The target is the zinc finger DksA/TraR C4-type domain-containing protein from Actinomycetes, possibly a single domain of it.

Target sequence: MTSTVQDPIDLLRTSLEEQFQRSTDQLAELTVRSRQRSHGGYDHDTLAALIASARQAVSDTAHALRRMAEGSYGSCERCTADISLQRLEILPHARFCVPCQRRQTG

Starting binder sequence: GDEELKAWLRSEIFARATRLSGGNPKIVVPIMAQANMVIDNVFKKYPGLSKGEAIDIVMEVLVDDASNKEILEIFKEIKKELKN

Computed backbone of the complex, before any changes:
């Protein structure tokens, strides 16, 4: 934890950009494997699940980065309350504050 | 150290996710993807955590909803077993 206040959004943006690139590279690699007869050594169901997981990561990080560019990152998408910094540091793609996230499941 | 603890957590989560789902990768893979991300971020922010502290932080950040219910139950089980 630093002793000097730095813009925490810049730190999170860098983290999200790295995650976006990593997830995009992973999706591309898995997609190539899926078109090979051997599927790169994975069974079909596992490869499909890995692709879906990589695609979700690309979507989540892209969404968060778009919100940063728009100026809305860190605001709950349901109630507009601030999402806590602690939550964003652990879940950089979080879209909802804790109360709104809990209401989604009943 | 931290790497040993992270490896232990991943192993415990994987075993429980596999048992819960009968090894279904449509269930195991997304659970492990989320667990790996959260574990890495927690230890990056808070180095030197105990097993209990790491689990507590993860559970505080995650919320009980349909997308997190299974992973939260897994963490709750792991926490119970830490007390023997």
């Amino acid at each position: 934890m630093t002793s000097t206040v730095q813009d925490p959004i810049d730190l999170l943006r860098t983290s999200l950009e790295e995650q976006f690139q990593r997830s995009t590279d992973q999706l591309a690699e898995l997609t190539v494997r899926s078109r090979q007869r051997s599927h790169g050594g994975y069974d079909h169901d596992t490869l499909a699940a890995l692709i879906a997981s990589a695609r979700q990561a690309v979507s989540d990080t892209a969404h968060a980065l778009r919100r940063m560019a728009e100026g809305s990152y860190g605001s709950c998408e349901r109630c507009t309350a601030d999402i806590s910094l602690q939550r964003l540091e652990i879940l950089p793609h979080a879209r909802f504050c804790v109360p709104c996230q809990r209401r989604q499941t009943g | 150290g931290d790497e040993e603890l992270k490896a232990w957590l991943r192993s415990e989560i994987f075993a429980r996710a596999t048992r819960l789902s009968g090894g279904n990768p449509k269930i195991v893979v997304p659970i492990m993807a989320q667990a790996n991300m959260v574990i890495d971020n927690v230890f990056k922010k808070y180095p030197g955590l105990s097993k209990g502290e790491a689990i507590d932080i993860v559970m505080e950040v995650l919320v009980d909803d349909a997308s997190n219910k299974e992973i939260l139950e897994i963490f709750k089980e792991i926490k119970k077993e830490l007390k023997n």

All structures and effects on binding described here come from computation, and none has been measured.

## Step 1: Position 65

The binder's Asp65 lies against the target's Gln101 and hydrogen-bonds to it. What happens with leucine in place of Asp65?

The variant is predicted to bind worse, and its position on the target is uncertain. Leucine's side chain cannot form hydrogen bonds, which may explain the loss. The starting design remains the parent sequence.

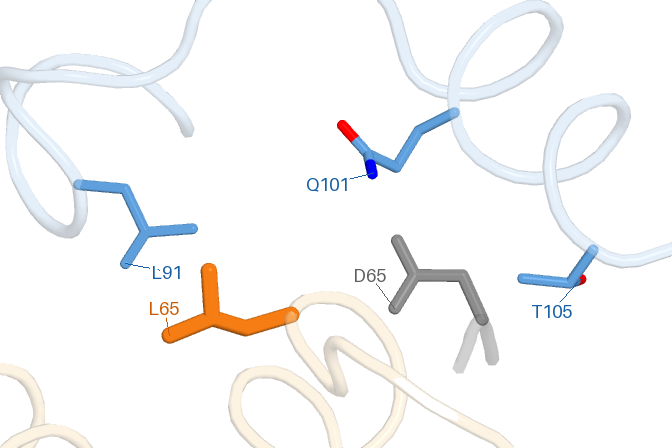
Leucine (orange) in place of Asp65 (gray), laid onto the earlier design's pose, with target residues Leu91, Gln101 and Thr105 in blue. Throughout, dashed lines are the polar contacts of just the one model drawn; the discussion ignores those that don't recur across predictions.

## Step 2: Positions 25 and 66

The binder's Pro25 rests on the target's Asp45 and Thr46, while Ala66, in a binder loop, grazes target Thr105. How do histidine in place of Pro25 and glutamate in place of Ala66 fare together?

The pair is predicted to impair binding and is dropped. No reliable complex emerges, and either mutation could be responsible.

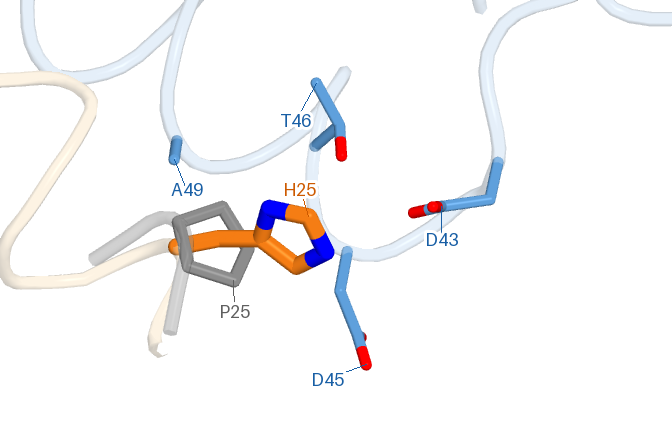
Histidine in place of Pro25, with the target's Asp43, Asp45, Thr46 and Ala49.

## Step 3: Position 67

Ser67, in the same binder loop, has no lasting contact with the target. Does lysine in place of Ser67 make a difference?

It gives a better predicted binder, which becomes the parent sequence. The lysine only brushes the target's Gln56, too little to explain the gain.

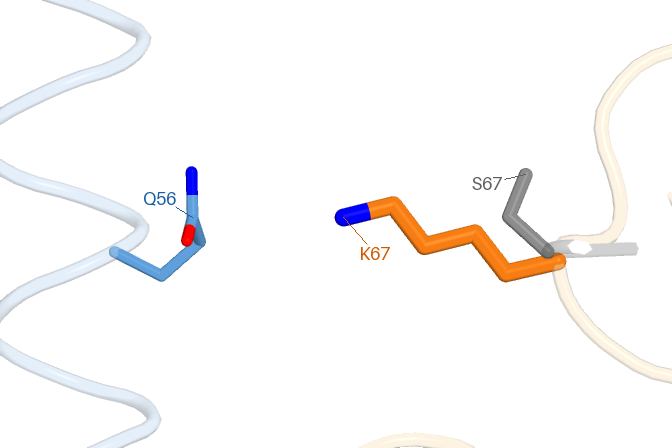
Lysine in place of Ser67, with the target's Gln56.

## Step 4: Position 41

Asn41, on the binder's second helix, sits against the target's Ile90 and hydrogen-bonds to its backbone. What does methionine in place of Asn41 do?

This design is predicted to bind far worse and cannot be placed with confidence. Methionine could offer nonpolar contact, but probably cannot make up for the amide's hydrogen bond. Asn41 stays.

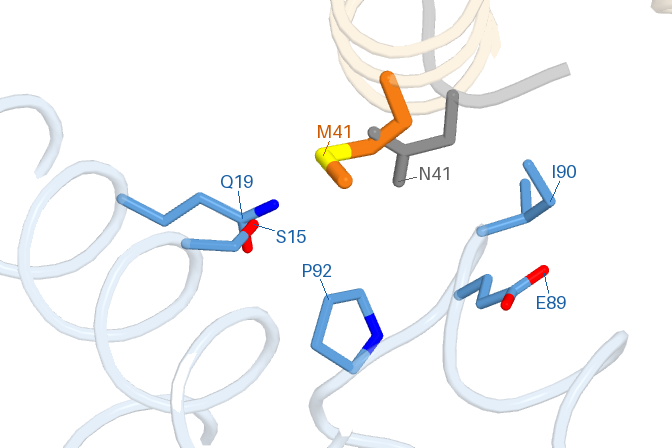
Methionine in place of Asn41, with the target's Glu89, Ile90 and Pro92.

## Step 5: Position 37

A turn earlier on that helix, Met37 leans on the target's His93. What follows from glycine in place of Met37?

The result is a poorer predicted binder, so methionine is kept. Glycine makes no stable contact with the target. Losing the side chain against the histidine ring is a likely cause, and glycine may also loosen the helix.

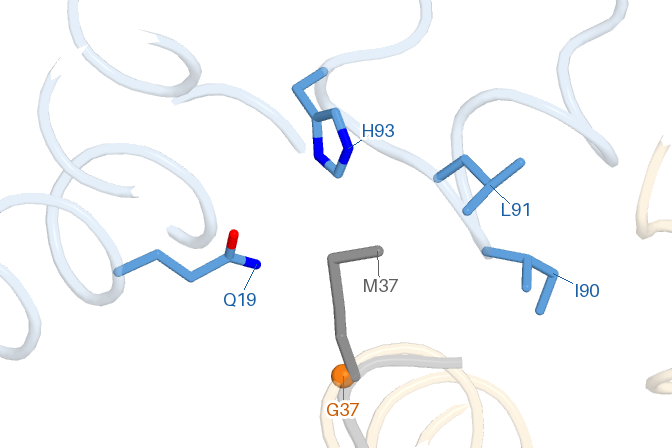
Glycine in place of Met37, with the target's Gln19, Ile90, Leu91 and His93.

## Step 6: Position 41

Aspartate has nearly the shape of the asparagine that bonds to the backbone of target Ile90. How does aspartate in place of Asn41 compare?

It is predicted to impair binding severely, leaves no dependable complex and is discarded. A charged aspartate side chain cannot donate a hydrogen bond to a backbone carbonyl, and the target's nearby Glu89 may repel it.

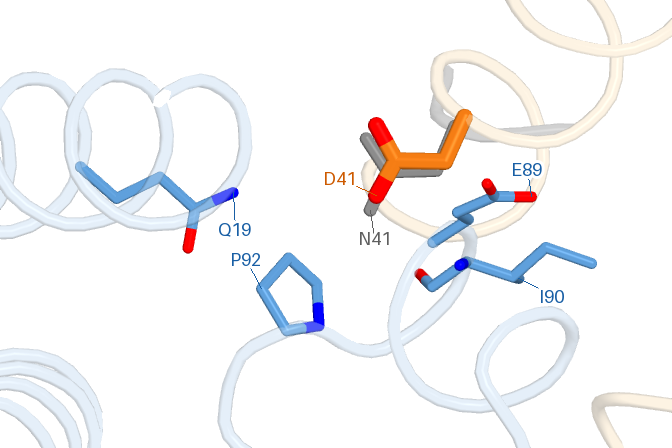
Aspartate in place of Asn41, with the target's Gln19, Glu89, Ile90 and Pro92.

## Step 7: Position 41

Glutamine carries the amide that the binder's Asn41 offers to target Ile90, on a chain one carbon longer. What comes of glutamine in place of Asn41?

The variant is a far poorer predicted binder, with no settled position on the target, and is set aside. This suggests that the amide's reach matters as well as its chemistry.

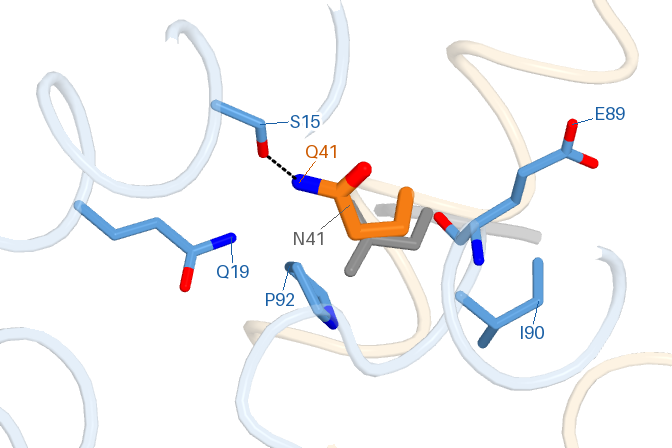
Glutamine in place of Asn41, with the target's Glu89, Ile90 and Pro92.

## Step 8: Positions 38 and 41

The binder's Val38 and Asn41 both touch target Ile90, with Asn41 supplying the backbone hydrogen bond. What about leucine in place of Val38 together with valine in place of Asn41?

The design is predicted to bind far worse, and neither mutation is kept. Its placement is uncertain. Loss of the amide could be enough to explain this, so the leucine cannot be judged separately.

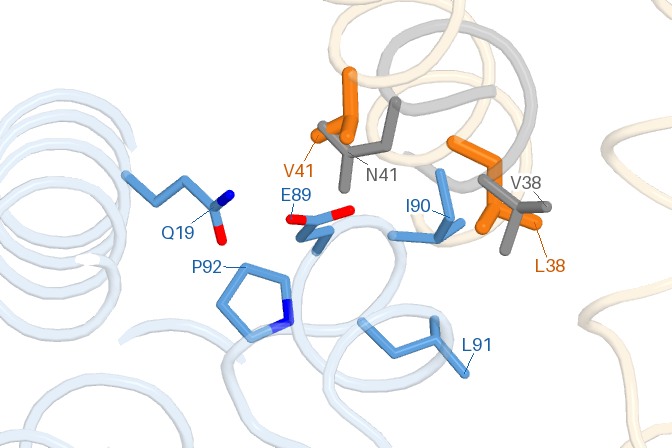
Valine in place of Asn41 and leucine in place of Val38, with the target's Glu89, Ile90, Leu91 and Pro92.

## Step 9: Positions 25 and 72

The binder's Pro25 contacts target Asp45 and Thr46, while Leu72, on the binder's fourth helix, has no regular target partner. What do alanine in place of Pro25 and glutamine in place of Leu72 bring?

Together they are predicted to improve binding greatly, and both enter the parent sequence. Ala25 keeps the contact with Thr46, Gln72 hydrogen-bonds to target Thr105, and the binder's Lys45 now meets target Gln86. The added hydrogen bond is a plausible contributor, but neither mutation is tested alone.

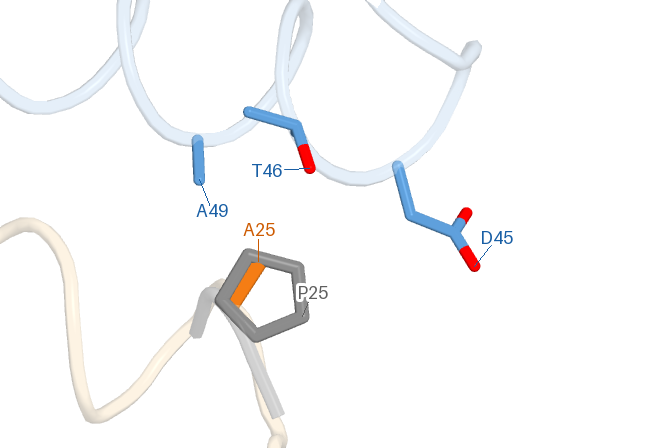
Alanine in place of Pro25, with the target's Asp45, Thr46 and Ala49.

## Step 10: Position 65

In this parent sequence, Asp65 forms a salt bridge with the target's Arg87 and lies against its Leu91 and Gln101. How does asparagine in place of Asp65 perform?

It makes a poorer predicted binder and is rejected. Asn65 still touches Leu91, but the salt bridge becomes a hydrogen bond, suggesting that the negative charge matters. Packing is also lost between binder Lys45 and target Glu89, and between binder Val61 and target Ile90.

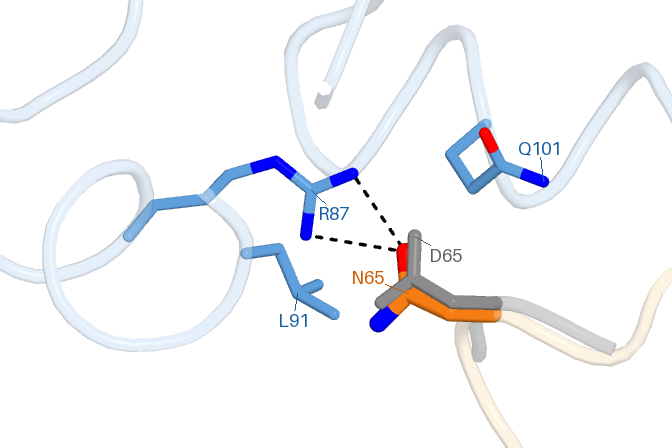
Asparagine in place of Asp65, with the target's Arg87, Leu91 and Gln101.

## Step 11: Position 45

Lys45, on the binder's second helix, touches the target's Gln86 and forms a salt bridge with its Glu89. What is the effect of valine in place of Lys45?

The variant is predicted to bind better and becomes the parent sequence. Valine only skims the target's Glu89 and Ile90, so the contacts do not explain the gain. A salt bridge made by a flexible lysine may have been worth little here.

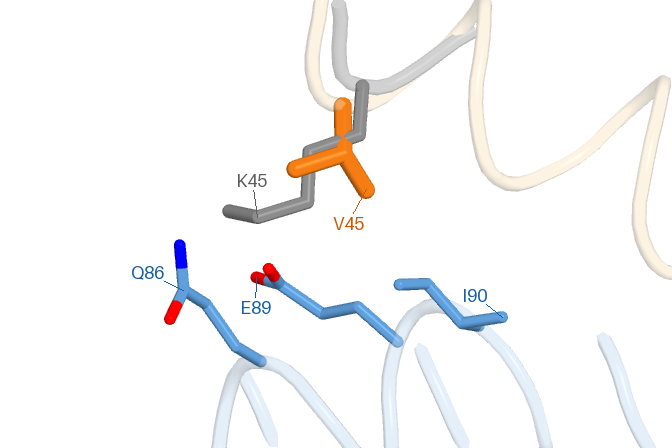
Valine in place of Lys45, with the target's Gln86, Glu89 and Ile90.

## Step 12: Position 41

The binder's Asn41 still bonds to the backbone of target Ile90. How does glutamine in place of Asn41 fare in the updated parent sequence?

It is predicted to impair binding, though less than before, and is not kept. Gln41 touches Ile90 but bonds to the backbone of target Glu89 instead, while binder Met37 shifts from the target's His93 to its Leu91. The longer side chain seems to disturb the local fit.

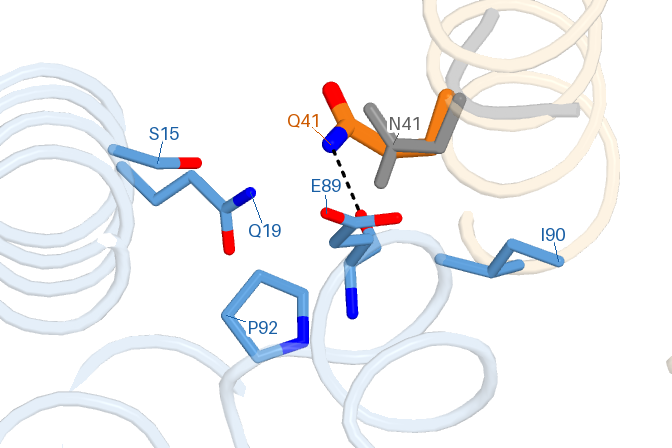
Glutamine in place of Asn41, with the target's Ser15, Gln19, Glu89, Ile90 and Pro92.

## Step 13: Positions 29 and 64

The binder's Val29 nestles against target Ala49 and Leu50, and Asp64, on the binder's third helix, forms a salt bridge with target Arg102. What happens with tyrosine in place of Val29 and tryptophan in place of Asp64?

A far poorer predicted binder results, and both mutations are dropped. Tyr29 adds contact with target Thr46, which binder Ala25 loses. Trp64 lies against the target's Arg102 and Gly106 and makes backbone hydrogen bonds with its Gln101 and Thr105, but the salt bridge is gone. Crowding, the lost charge or both may outweigh the new contacts.

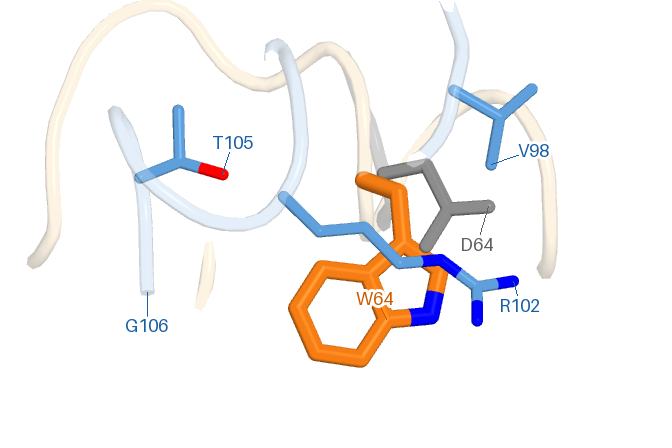
Tryptophan in place of Asp64, with the target's Val98, Arg102, Thr105 and Gly106.

## Step 14: Position 45

The binder's Val45 only just reaches target Glu89 and Ile90. Does leucine in place of Val45 change anything?

The variant is predicted to bind about as well, so valine stays. Leu45 settles against the target's Gln86 and Ile90, and binder Val38 gains contact with Ile90, but extra packing here apparently adds little.

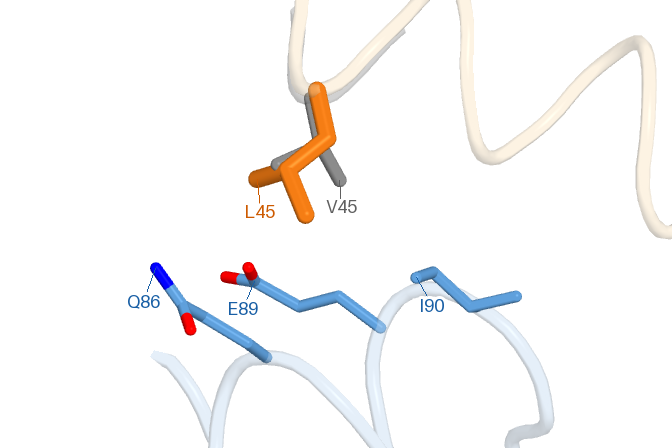
Leucine in place of Val45, with the target's Gln86, Glu89 and Ile90.

## Step 15: Position 66

The binder's loop residue Ala66 lightly touches target Gln101 and Thr105. What does isoleucine in place of Ala66 do?

The mutation is predicted to impair binding and is left out. Ile66 grazes only Thr105. Binder Asp65 loses its contact with target Gln101, and binder Lys67 loses a salt bridge it now makes with target Asp60. The branched side chain may distort the loop and displace its neighbours.

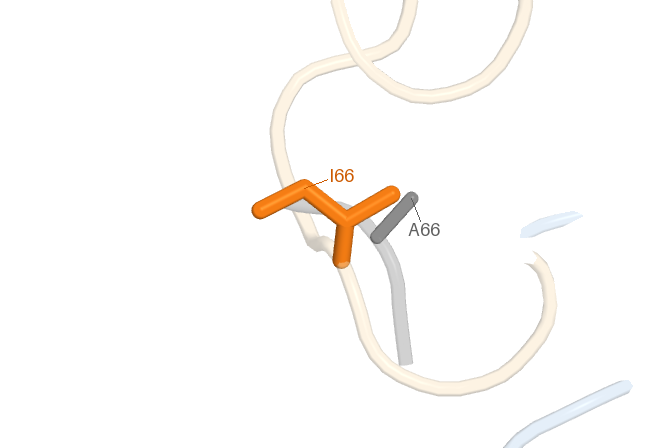
Isoleucine in place of Ala66, with no target residue close enough to be drawn.

## Step 16: Position 41

The binder's Asn41 meets target Ile90 through both packing and a backbone hydrogen bond. What results from phenylalanine in place of Asn41?

The design is predicted to bind far worse, with no trustworthy placement, so asparagine remains. The ring cannot supply the hydrogen bond and is probably too bulky for the site.

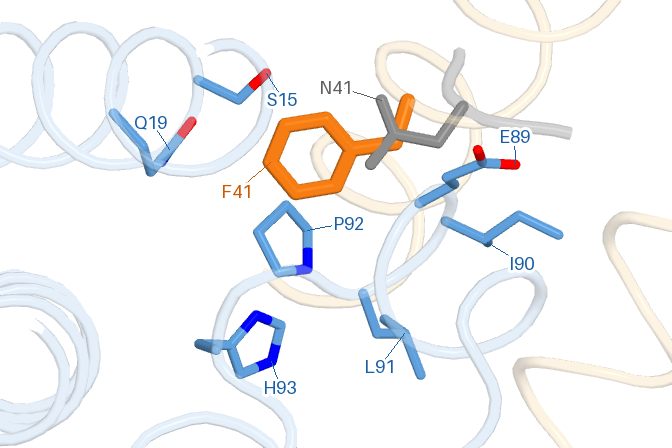
Phenylalanine in place of Asn41, with the target's Glu89, Ile90, Leu91, Pro92 and His93.

## Step 17: Position 33

Ala33, on the binder's second helix, makes glancing contact with target Ser53. How does glutamate in place of Ala33 compare?

Predicted binding is essentially unchanged, and the parent sequence stands. Glu33 hydrogen-bonds to Ser53, but the cost of drawing a charged group away from water may cancel the benefit.

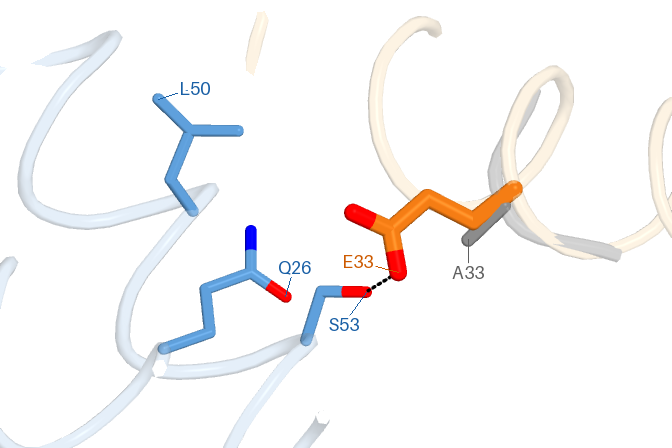
Glutamate in place of Ala33, with the target's Gln26, Leu50 and Ser53.

## What the predictions favor

The best design comes from step 11 and carries Ala25, Val45, Lys67 and Gln72. It is a far better predicted binder than the start, with a confidently modelled interface.

Final binder sequence: GDEELKAWLRSEIFARATRLSGGNAKIVVPIMAQANMVIDNVFKVYPGLSKGEAIDIVMEVLVDDAKNKEIQEIFKEIKKELKN

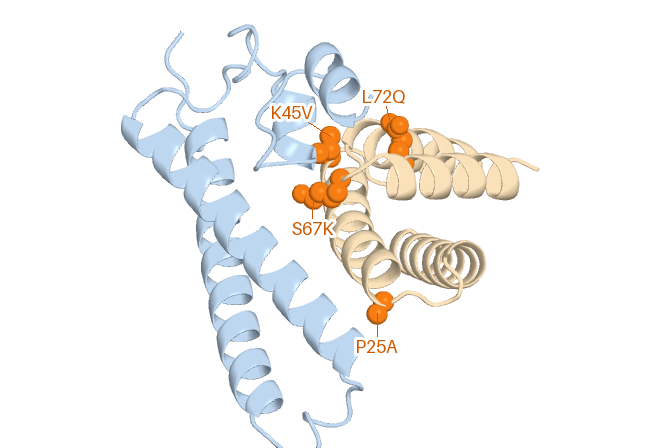
The final complex, with the target in pale blue, the binder in pale orange and the side chains that differ from the start as orange spheres.

Above all, the predictions favor asparagine at binder position 41, bonded to the backbone of target Ile90. Every design that replaces it fares worse, even with glutamine. Nonpolar binder side chains surround it: Val42 and Val61 cover the target's Ile90, Val61 also meets its Leu91, and Met37 rests on its His93.

The predictions also favor complementary charges, most clearly binder Asp65 opposite target Arg87. The binder's Glu60 and Asp64 pair with target Arg102, and its Lys67 with target Asp60. Hydrogen bonds join binder Tyr46 to target Gln86 and binder Gln72 to target Thr105, though Gln72 shares its credit with Ala25.

Compact side chains appear to suit binder positions 25 and 29, which face the target's Thr46, Ala49 and Leu50, although these are changed only in paired mutations. At binder position 45, valine or leucine is favored over lysine. The binder changes to avoid are glycine at 37, a neutral residue at 65, isoleucine at 66, and large aromatics at 29 and 64 together.